The target is a bacterial DUF507 domain-containing protein.

Target sequence: MRLTRDQIGAISQNLVHALIREGTISTEEPSAIIDRLVEVFEEDLAVEDRLNLEVRGIMEKYGEEIARGDINYQEMFRKIKTKLARERKIIL

Starting nanobody, numbered sequentially along its chain: EVQLVESGGGLVQPGRSLTLSCAASGFTIRGYLLGWYRQAPGKQRELVAAIYDDVTGYADSVKGRFTISRDNAKNSIYLQMNSLRPEDTALYYCAAASYSIPSPYWGQGTQVTVSS

Co-folded model of the target and the binder:
């Protein structure tokens, strides 16, 4: 699932304000914490894009045979991606 | 030096079974997308089975009859071929690919002939 930049911003603001309201964190600069959280979310989403490129890159080396449908590309892609995500502790 | 060496081919009667082996050296097979291909004279090469870790895929023409497997400790890849048919006659190759290599490693091939 891919979040938009606006959605990431909104989630980050809501989370930080909730933590301040609870007393879990205290800060004179909430926007700095929000900005840092946005960076963390964007890095995590970029991780999925890089994983997609990696799996596609591996499978494309088997080239025209996969393109002809000799095996089920979409099923194999999805299973390899899920396996790698689990091994690398990437949340999809 | 990277090598993939196939073995286990031969002449067999229809309906019988055969196990192909592929011994890898110069790299470890863990983390590679491993595959068995075949090519009959005058035909395009086809991918019949592939494995990544415990994830497998098969061509429709062999599904239910062939099983790909790997043994990381022996650095080897296998193809169990059951219920062989004359149309399975081909030169069989193993191959290994990963994101980090520019092109797959290939074996020399082992001949399988299924003749009535």
């Amino acid at each position: 699932m891919r979040l938009t930049r606006d959605q990431i911003g909104a989630i980050s603001q809501n989370l930080v304000h909730a933590l301040i309201r609870e007393g879990t964190i205290s800060t004179e600069e909430p926007s700095a914490i929000i900005d840092r959280l946005v960076e963390v979310f964007e890095e995590d989403l970029a991780v999925e894009d890089r994983l997609n490129l990696e799996v596609r890159g591996i499978m494309e080396k088997y080239g025209e045979e996969i393109a002809r449908g000799d095996i089920n590309y979409q099923e194999m892609f999805r299973k390899i991606k899920t396996k790698l995500a689990r091994e690398r502790k990437i949340i999809l | 030096e990277v090598q993939l060496v196939e073995s286990g081919g031969g002449l067999v009667q229809p309906g019988r079974s055969l196990t192909l082996s592929c011994a890898a050296s110069g790299f470890t097979i863990r983390g590679y997308l491993l595959g068995w291909y075949r090519q009959a004279p005058g035909k395009q090469r086809e991918l019949v089975a592939a494995i990544y870790d415990d994830v497998t895929g098969y061509a429709d023409s062999v599904k239910g009859r062939f099983t790909i497997s790997r043994d990381n400790a022996k650095n080897s890849i296998y193809l169990q071929m059951n219920s062989l048919r004359p149309e399975d006659t081909a030169l069989y190759y193993c191959a290994a690919a990963s994101y980090s290599i520019p092109s797959p490693y290939w074996g020399q091939g082992t001949q399988v002939t299924v003749s009535s």

All structures and binding outcomes here come from computed models of the complex, not from measurements.

## Design 1: A97F, S100N

In the binder's CDR3, A97 rests against target K61 and Y62, while S100 grazes K61. What happens with A97F and S100N?

Result: The design is predicted to bind worse, so the starting nanobody remains the current lead. No reliable binding pose emerges. Phenylalanine may be too bulky for the alanine's space, but the two swaps cannot be separated.

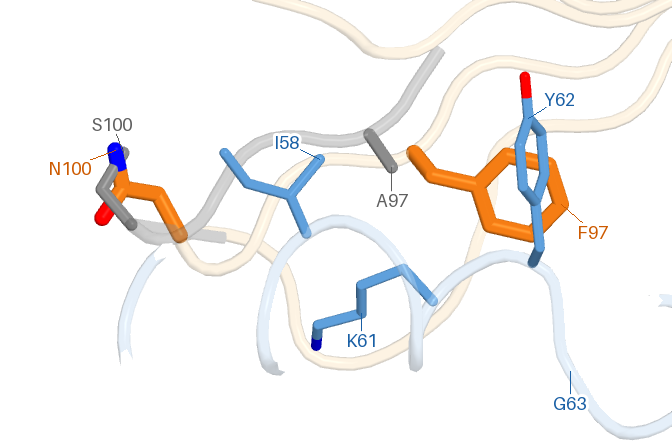
A97F and S100N near target I58, K61, Y62 and G63, with old side chains gray, new ones orange and target residues blue. Here and below, any dashes link polar atoms that lie close in one sampled model; the description keeps to bonds found in a majority of the models.

## Design 2: G57S, I101T, P104L

CDR2's G57 brushes target I71 and M76. In CDR3, I101 has a backbone hydrogen bond with target K61, and P104 lies against target K61 and Y62. How do G57S, I101T and P104L fare?

Result: Predicted binding is better, and all three swaps carry forward. S57 meets target I71, T101 keeps the backbone bond, and L104 leans on target Y62. Binder Y37 gains a hydrogen bond to that tyrosine's backbone, and binder L47 trades target E65 for I66. A closer fit may explain the gain, though no single swap can be credited.

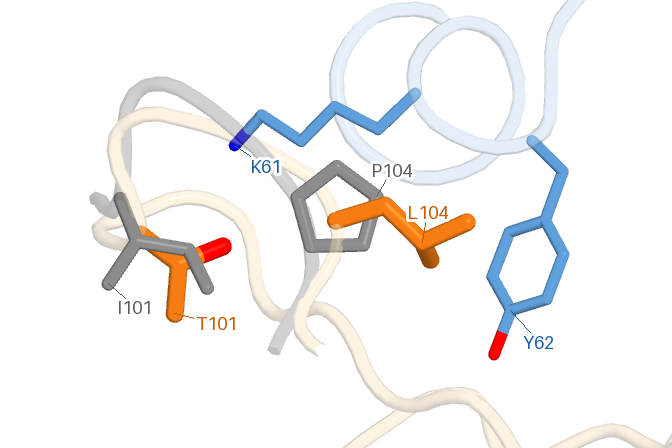
P104L and I101T beside target K61 and Y62.

## Design 3: L34Q, I51L

CDR1's L34 only just reaches target Y62, and CDR2's I51 skims target M76. Do L34Q and I51L make a difference?

Result: This pair is predicted to bind better and joins the current lead. Both new residues form backbone hydrogen bonds with target Y62, replacing those from binder L33 and G35, while binder Y32 and L33 pick up target K61. Since the new bonds to Y62 involve backbone, the swaps probably act by shifting how the binder sits around it.

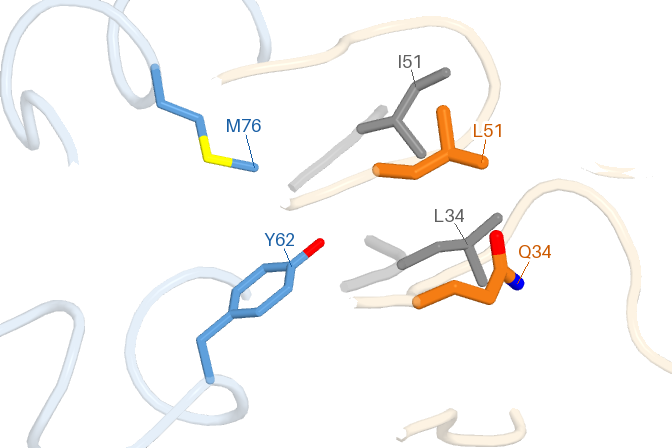
L34Q and I51L with target Y62 and M76.

## Design 4: S100G

S100 in CDR3 has no consistent contact with the target. What does removing its side chain with S100G do?

Result: Predicted binding is about the same, and the current lead keeps serine. G100 touches target K61 only faintly, suggesting that the serine side chain contributes little.

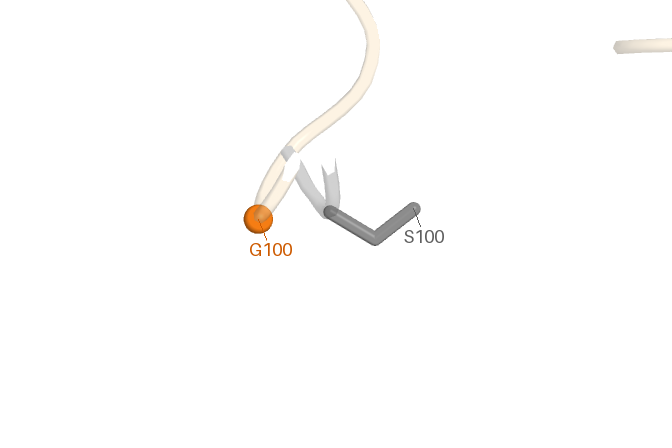
S100G, with no target residue near enough to draw.

## Design 5: L33F, Q34L, L104P

CDR1's L33 nestles against target I58, K61 and Y62, and its neighbor Q34 has a backbone bond with Y62. CDR3's L104 contacts target K61 and Y62. What follows from L33F plus the reversions Q34L and L104P?

Result: The design is predicted to bind far worse and is dropped. Its placement on the target is uncertain, so contacts cannot say why. All three swaps border target Y62 and may together spoil the fit there.

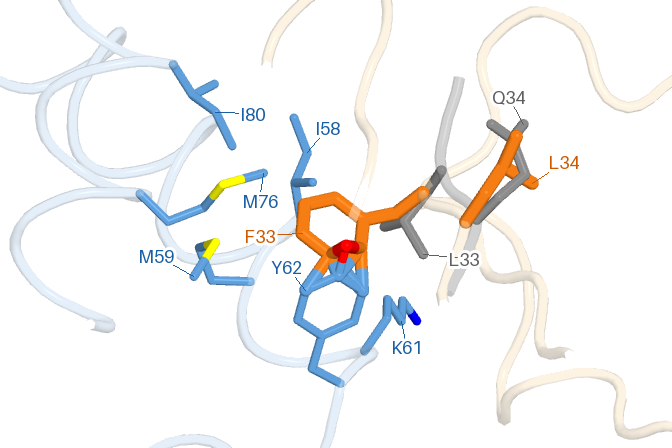
L33F and Q34L among target I58, M59, K61, Y62, M76 and I80.

## Design 6: Y32K, A59M

CDR1's Y32 lies against target K61 and hydrogen-bonds to it, while CDR2's A59 grazes target D70 and I71. How does the binder respond to Y32K and A59M?

Result: The prediction hardly moves, and neither swap is kept. K32 has no steady partner, and binder T101 loses its bond to target K61. Meanwhile M59 reaches target D70, and binder K63 forms a salt bridge with target E75. Either gains offset losses or these contacts matter little.

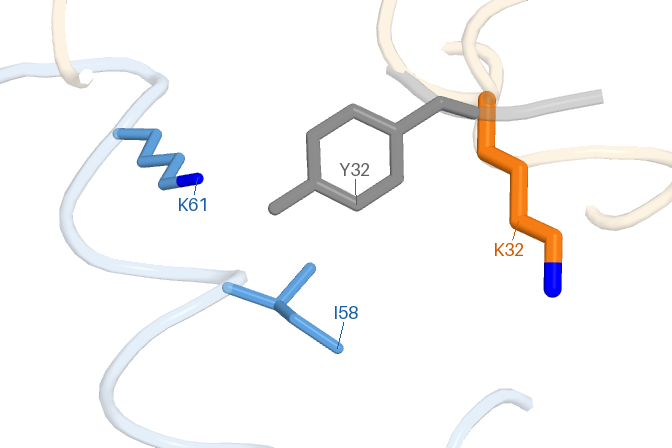
Y32K near target I58 and K61.

## Design 7: L33F, L51I, L104P

Binder L33 contacts target I58, K61 and Y62, and binder L104 shares the last two. CDR2's L51 has a backbone bond with target Y62. What if L33F and L104P come with L51I, leaving Q34 in place?

Result: Binding is predicted to be much worse, so the current lead stands. F33 spreads across target I58, M59, Y62, M76 and I80 and gains a backbone bond to Y62. However, I51 loses its bond and P104 merely brushes target K61. Wider contact at one position apparently cannot make up for the losses elsewhere.

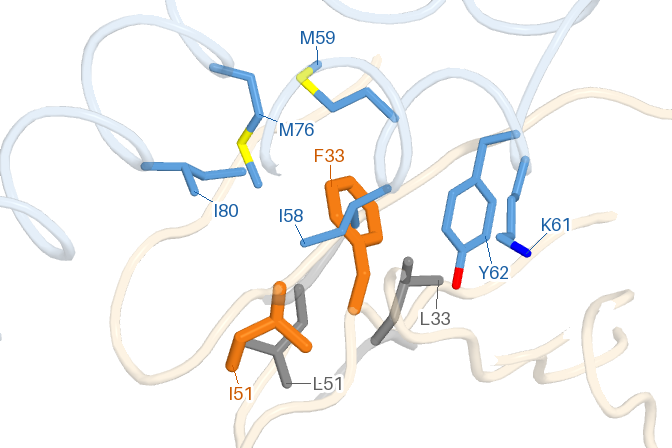
L33F and L51I with target I58, M59, K61, Y62, M76 and I80.

## Design 8: S57V, Y99F

In the current lead, CDR2's S57 sits against target M76, and CDR3's Y99 lightly touches target K61. What comes of making both less polar with S57V and Y99F?

Result: The pair is predicted to bind far worse and is discarded. The model finds no dependable pose. Branched valine might crowd the surface near target M76, although Y99F cannot be ruled out.

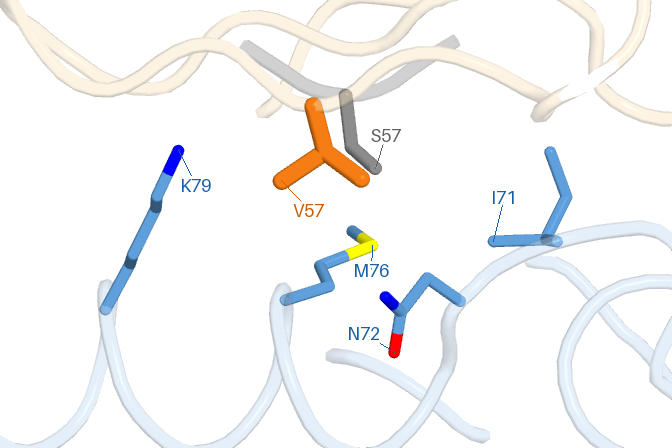
S57V beside target I71, N72, M76 and K79.

## Design 9: L51I, S57A

Within CDR2, L51 supplies a backbone bond to target Y62, and S57 contacts target M76. How do the conservative swaps L51I and S57A turn out?

Result: Predicted binding is far worse, and the current lead is unchanged. A57 still meets target M76, but I51 loses steady contact. Binder L33 shifts from target K61 toward M59 and M76 and regains its backbone bond with Y62. This echoes design 7, hinting that isoleucine, which branches next to the backbone, favors the starting arrangement, though L51I is not tested alone.

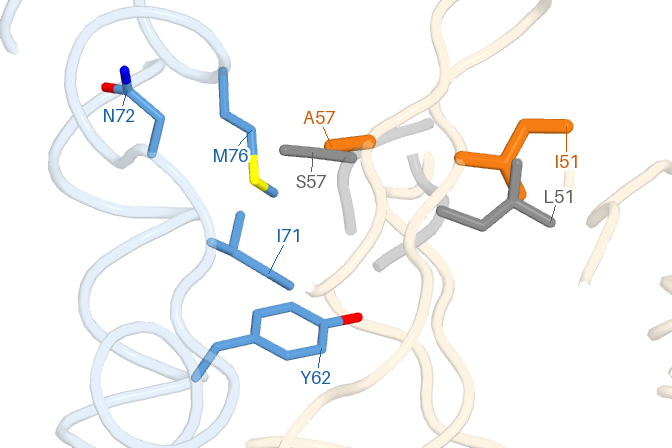
S57A and L51I near target Y62, I71, N72 and M76.

## Design 10: A59L, T101E, L104D

CDR2's A59 skims target D70 and I71. In CDR3, T101 has a backbone bond with target K61, and L104 rests on target K61 and Y62. What happens when A59L adds bulk while T101E and L104D put acids near that lysine?

Result: The design is predicted to bind much worse and is set aside. L59 contacts target D70 and E101 keeps the backbone bond, but D104 leaves target Y62 and scarcely reaches K61. Binder Y32 also loses that lysine. Neither acid forms a salt bridge, so nonpolar packing seems to be given up for little return.

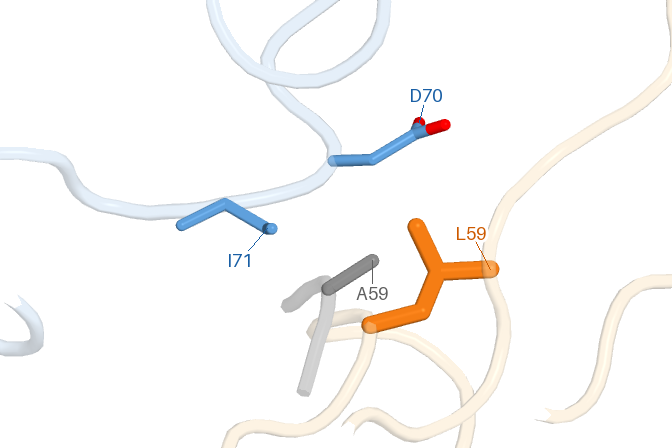
A59L next to target D70 and I71.

## Design 11: V55M

CDR2's V55 is tucked against target K79 and K83. What does the longer, more flexible side chain of V55M bring?

Result: This swap alone makes predicted binding far worse, so valine stays. No pose is trustworthy enough to reveal new contacts. A compact side chain may suit the hydrocarbon stems of the two lysines in a way methionine does not.

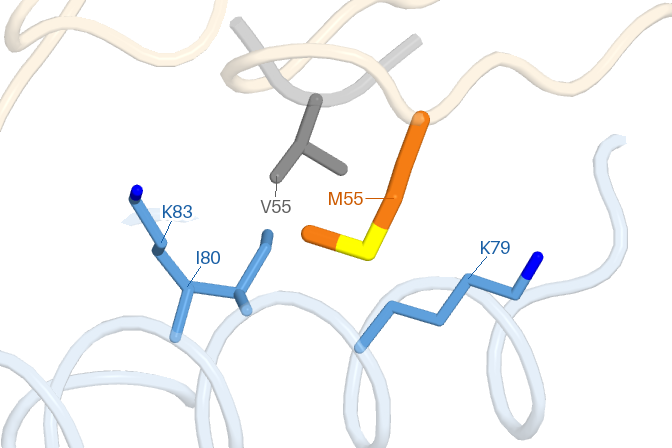
V55M with target K79, I80 and K83.

## Design 12: S98T

CDR3's S98 makes glancing contact with target K61. Does the extra methyl group of S98T matter?

Result: The design is predicted to bind about as well as the current lead, which is retained. T98 has no lasting contact, binder Y32 loses its hydrogen bond to target K61, and binder K63 pairs with target E75. As in design 6, that exchange appears roughly neutral.

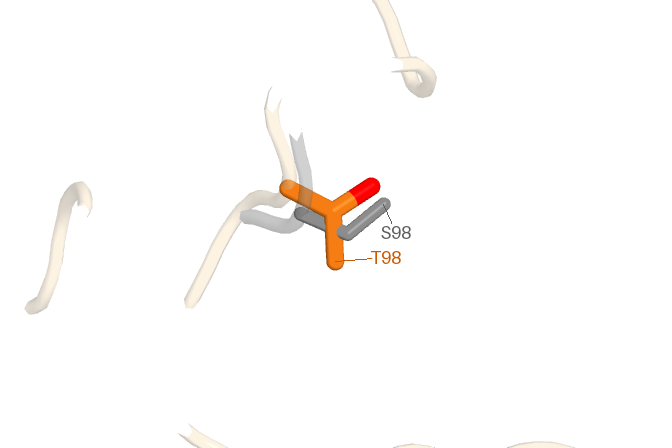
S98T, with no target residue within drawing range.

## Design 13: Y52S, D53Y, Y58M

In CDR2, Y52 lies against target I58 and I80, and Y58 brushes target I71. Binder D53 forms a salt bridge with target K83 but sits near the like charge of target E87. Where do Y52S, D53Y and Y58M take the design?

Result: It is predicted to bind worse and is not kept. The binder adopts a different pose, with S52 hydrogen-bonding to target R2 and D49, Y53 lying among target R2, R5, I8, E42 and L45, and M58 grazing target R50. Removing both aromatic packing and a salt bridge plausibly makes the original site less attractive.

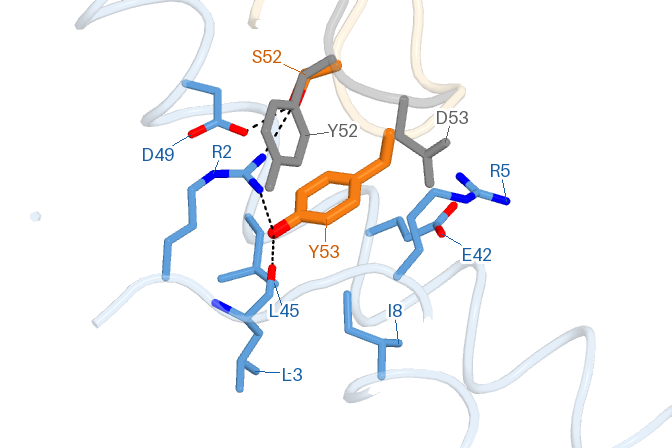
D53Y and Y52S, with the old binder laid onto the new pose, near target R2, L3, R5, I8, E42, L45 and D49.

## Design 14: L33A, A50V, D53M

Binder L33 touches target I58, K61 and Y62, binder A50 fits against target Y62 and M76, and binder D53 pairs with target K83. What is the effect of L33A, A50V and D53M?

Result: Much worse binding is predicted, and the current lead holds. A33 retains only target Y62, while V50 leaves it for target I71 and keeps M76. M53 contacts target K83 and L84 without a salt bridge, and binder L51 loses its bond to target Y62. Both the altered fit and the missing charge could contribute.

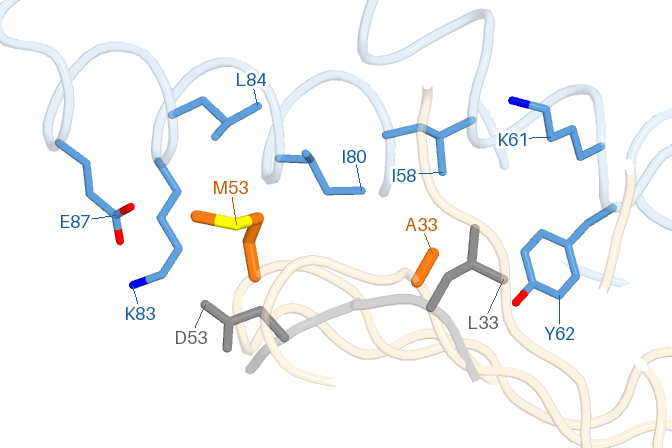
D53M and L33A with target I58, K61, Y62, I80, K83, L84 and E87.

## Design 15: D54R, T56Y, S98E

In CDR2, D54 forms a salt bridge with target K83, and T56 has a backbone bond with target K79. CDR3's S98 grazes target K61. How do D54R, T56Y and S98E compare?

Result: The trio is predicted to bind far worse and is left behind. The binder cannot be placed with confidence. Repulsion between R54 and target K83 is a reasonable suspect, but the other swaps may share the blame.

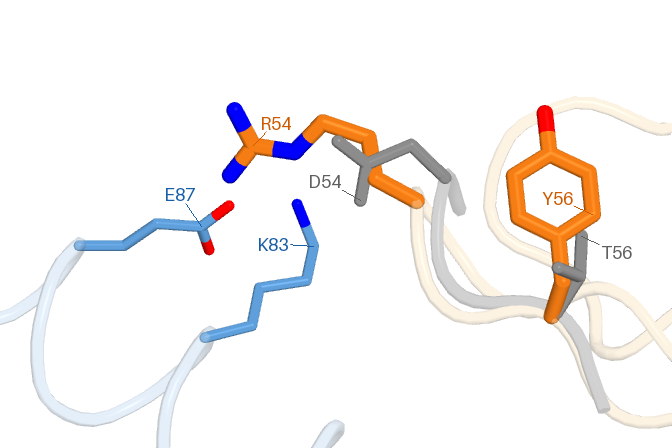
D54R and T56Y, with the variant laid onto the earlier design's pose, near target K83 and E87.

## Design 16: Y99E

CDR3's Y99 has only marginal contact with target K61. What happens when Y99E exchanges its ring for an acid?

Result: The design is predicted to bind better and becomes the current lead. E99 still only brushes target K61, and binder Y32 stops resting against that lysine, so the contacts do not explain the gain. Longer-range attraction between the acid and the lysine is one possibility.

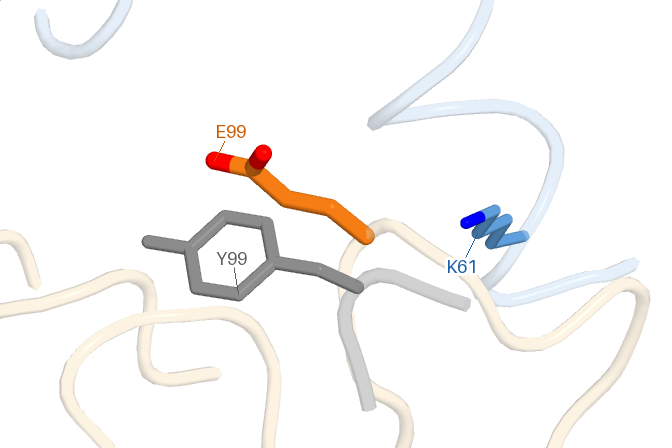
Y99E beside target K61.

## What the predictions favor

Design 16 is the best overall, carrying L34Q, I51L, G57S, Y99E, I101T and P104L. It is predicted to bind far better than the starting nanobody, with moderate confidence in the modelled interface.

Final sequence: EVQLVESGGGLVQPGRSLTLSCAASGFTIRGYLQGWYRQAPGKQRELVAALYDDVTSYADSVKGRFTISRDNAKNSIYLQMNSLRPEDTALYYCAAASESTPSLYWGQGTQVTVSS

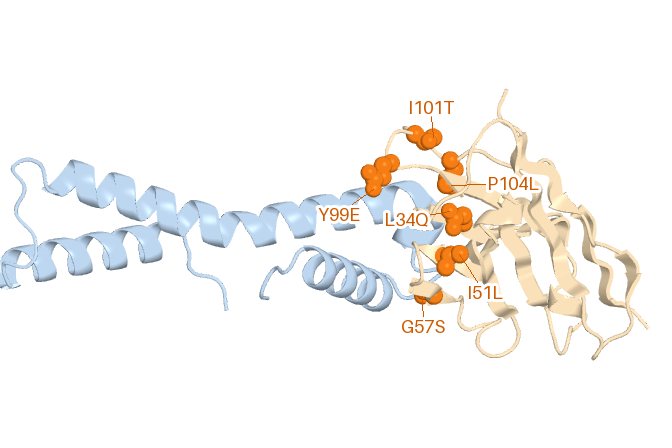
The whole final complex, with the target pale blue, the binder pale orange and side chains that differ from the start as orange spheres.

The predictions favor a binder that closes around target Y62. Aliphatic side chains at binder L33, L47 and L104, with a small A50, supply the packing, while Q34 and L51, introduced together, make backbone bonds to it. The framework takes part too: Y37 bonds to the same tyrosine's backbone, and R45 forms a salt bridge with target E65.

Along CDR2, the favored pattern is an aromatic Y52 against target I58 and I80, acidic D53 and D54 facing target K83, a compact V55 by target K79 and K83, and a small S57 at target M76. In CDR3, glutamate is preferred to tyrosine at position 99. Binder positions 32, 98 and 100 each tolerate at least one swap with little predicted effect.

The clearest thing to avoid is methionine at binder position 55. Combined swaps also argue, less directly, against resizing L33, returning to isoleucine at 51, putting proline or aspartate at 104, adding bulk at 97 or beyond serine at 57, and removing the acids that face target K83.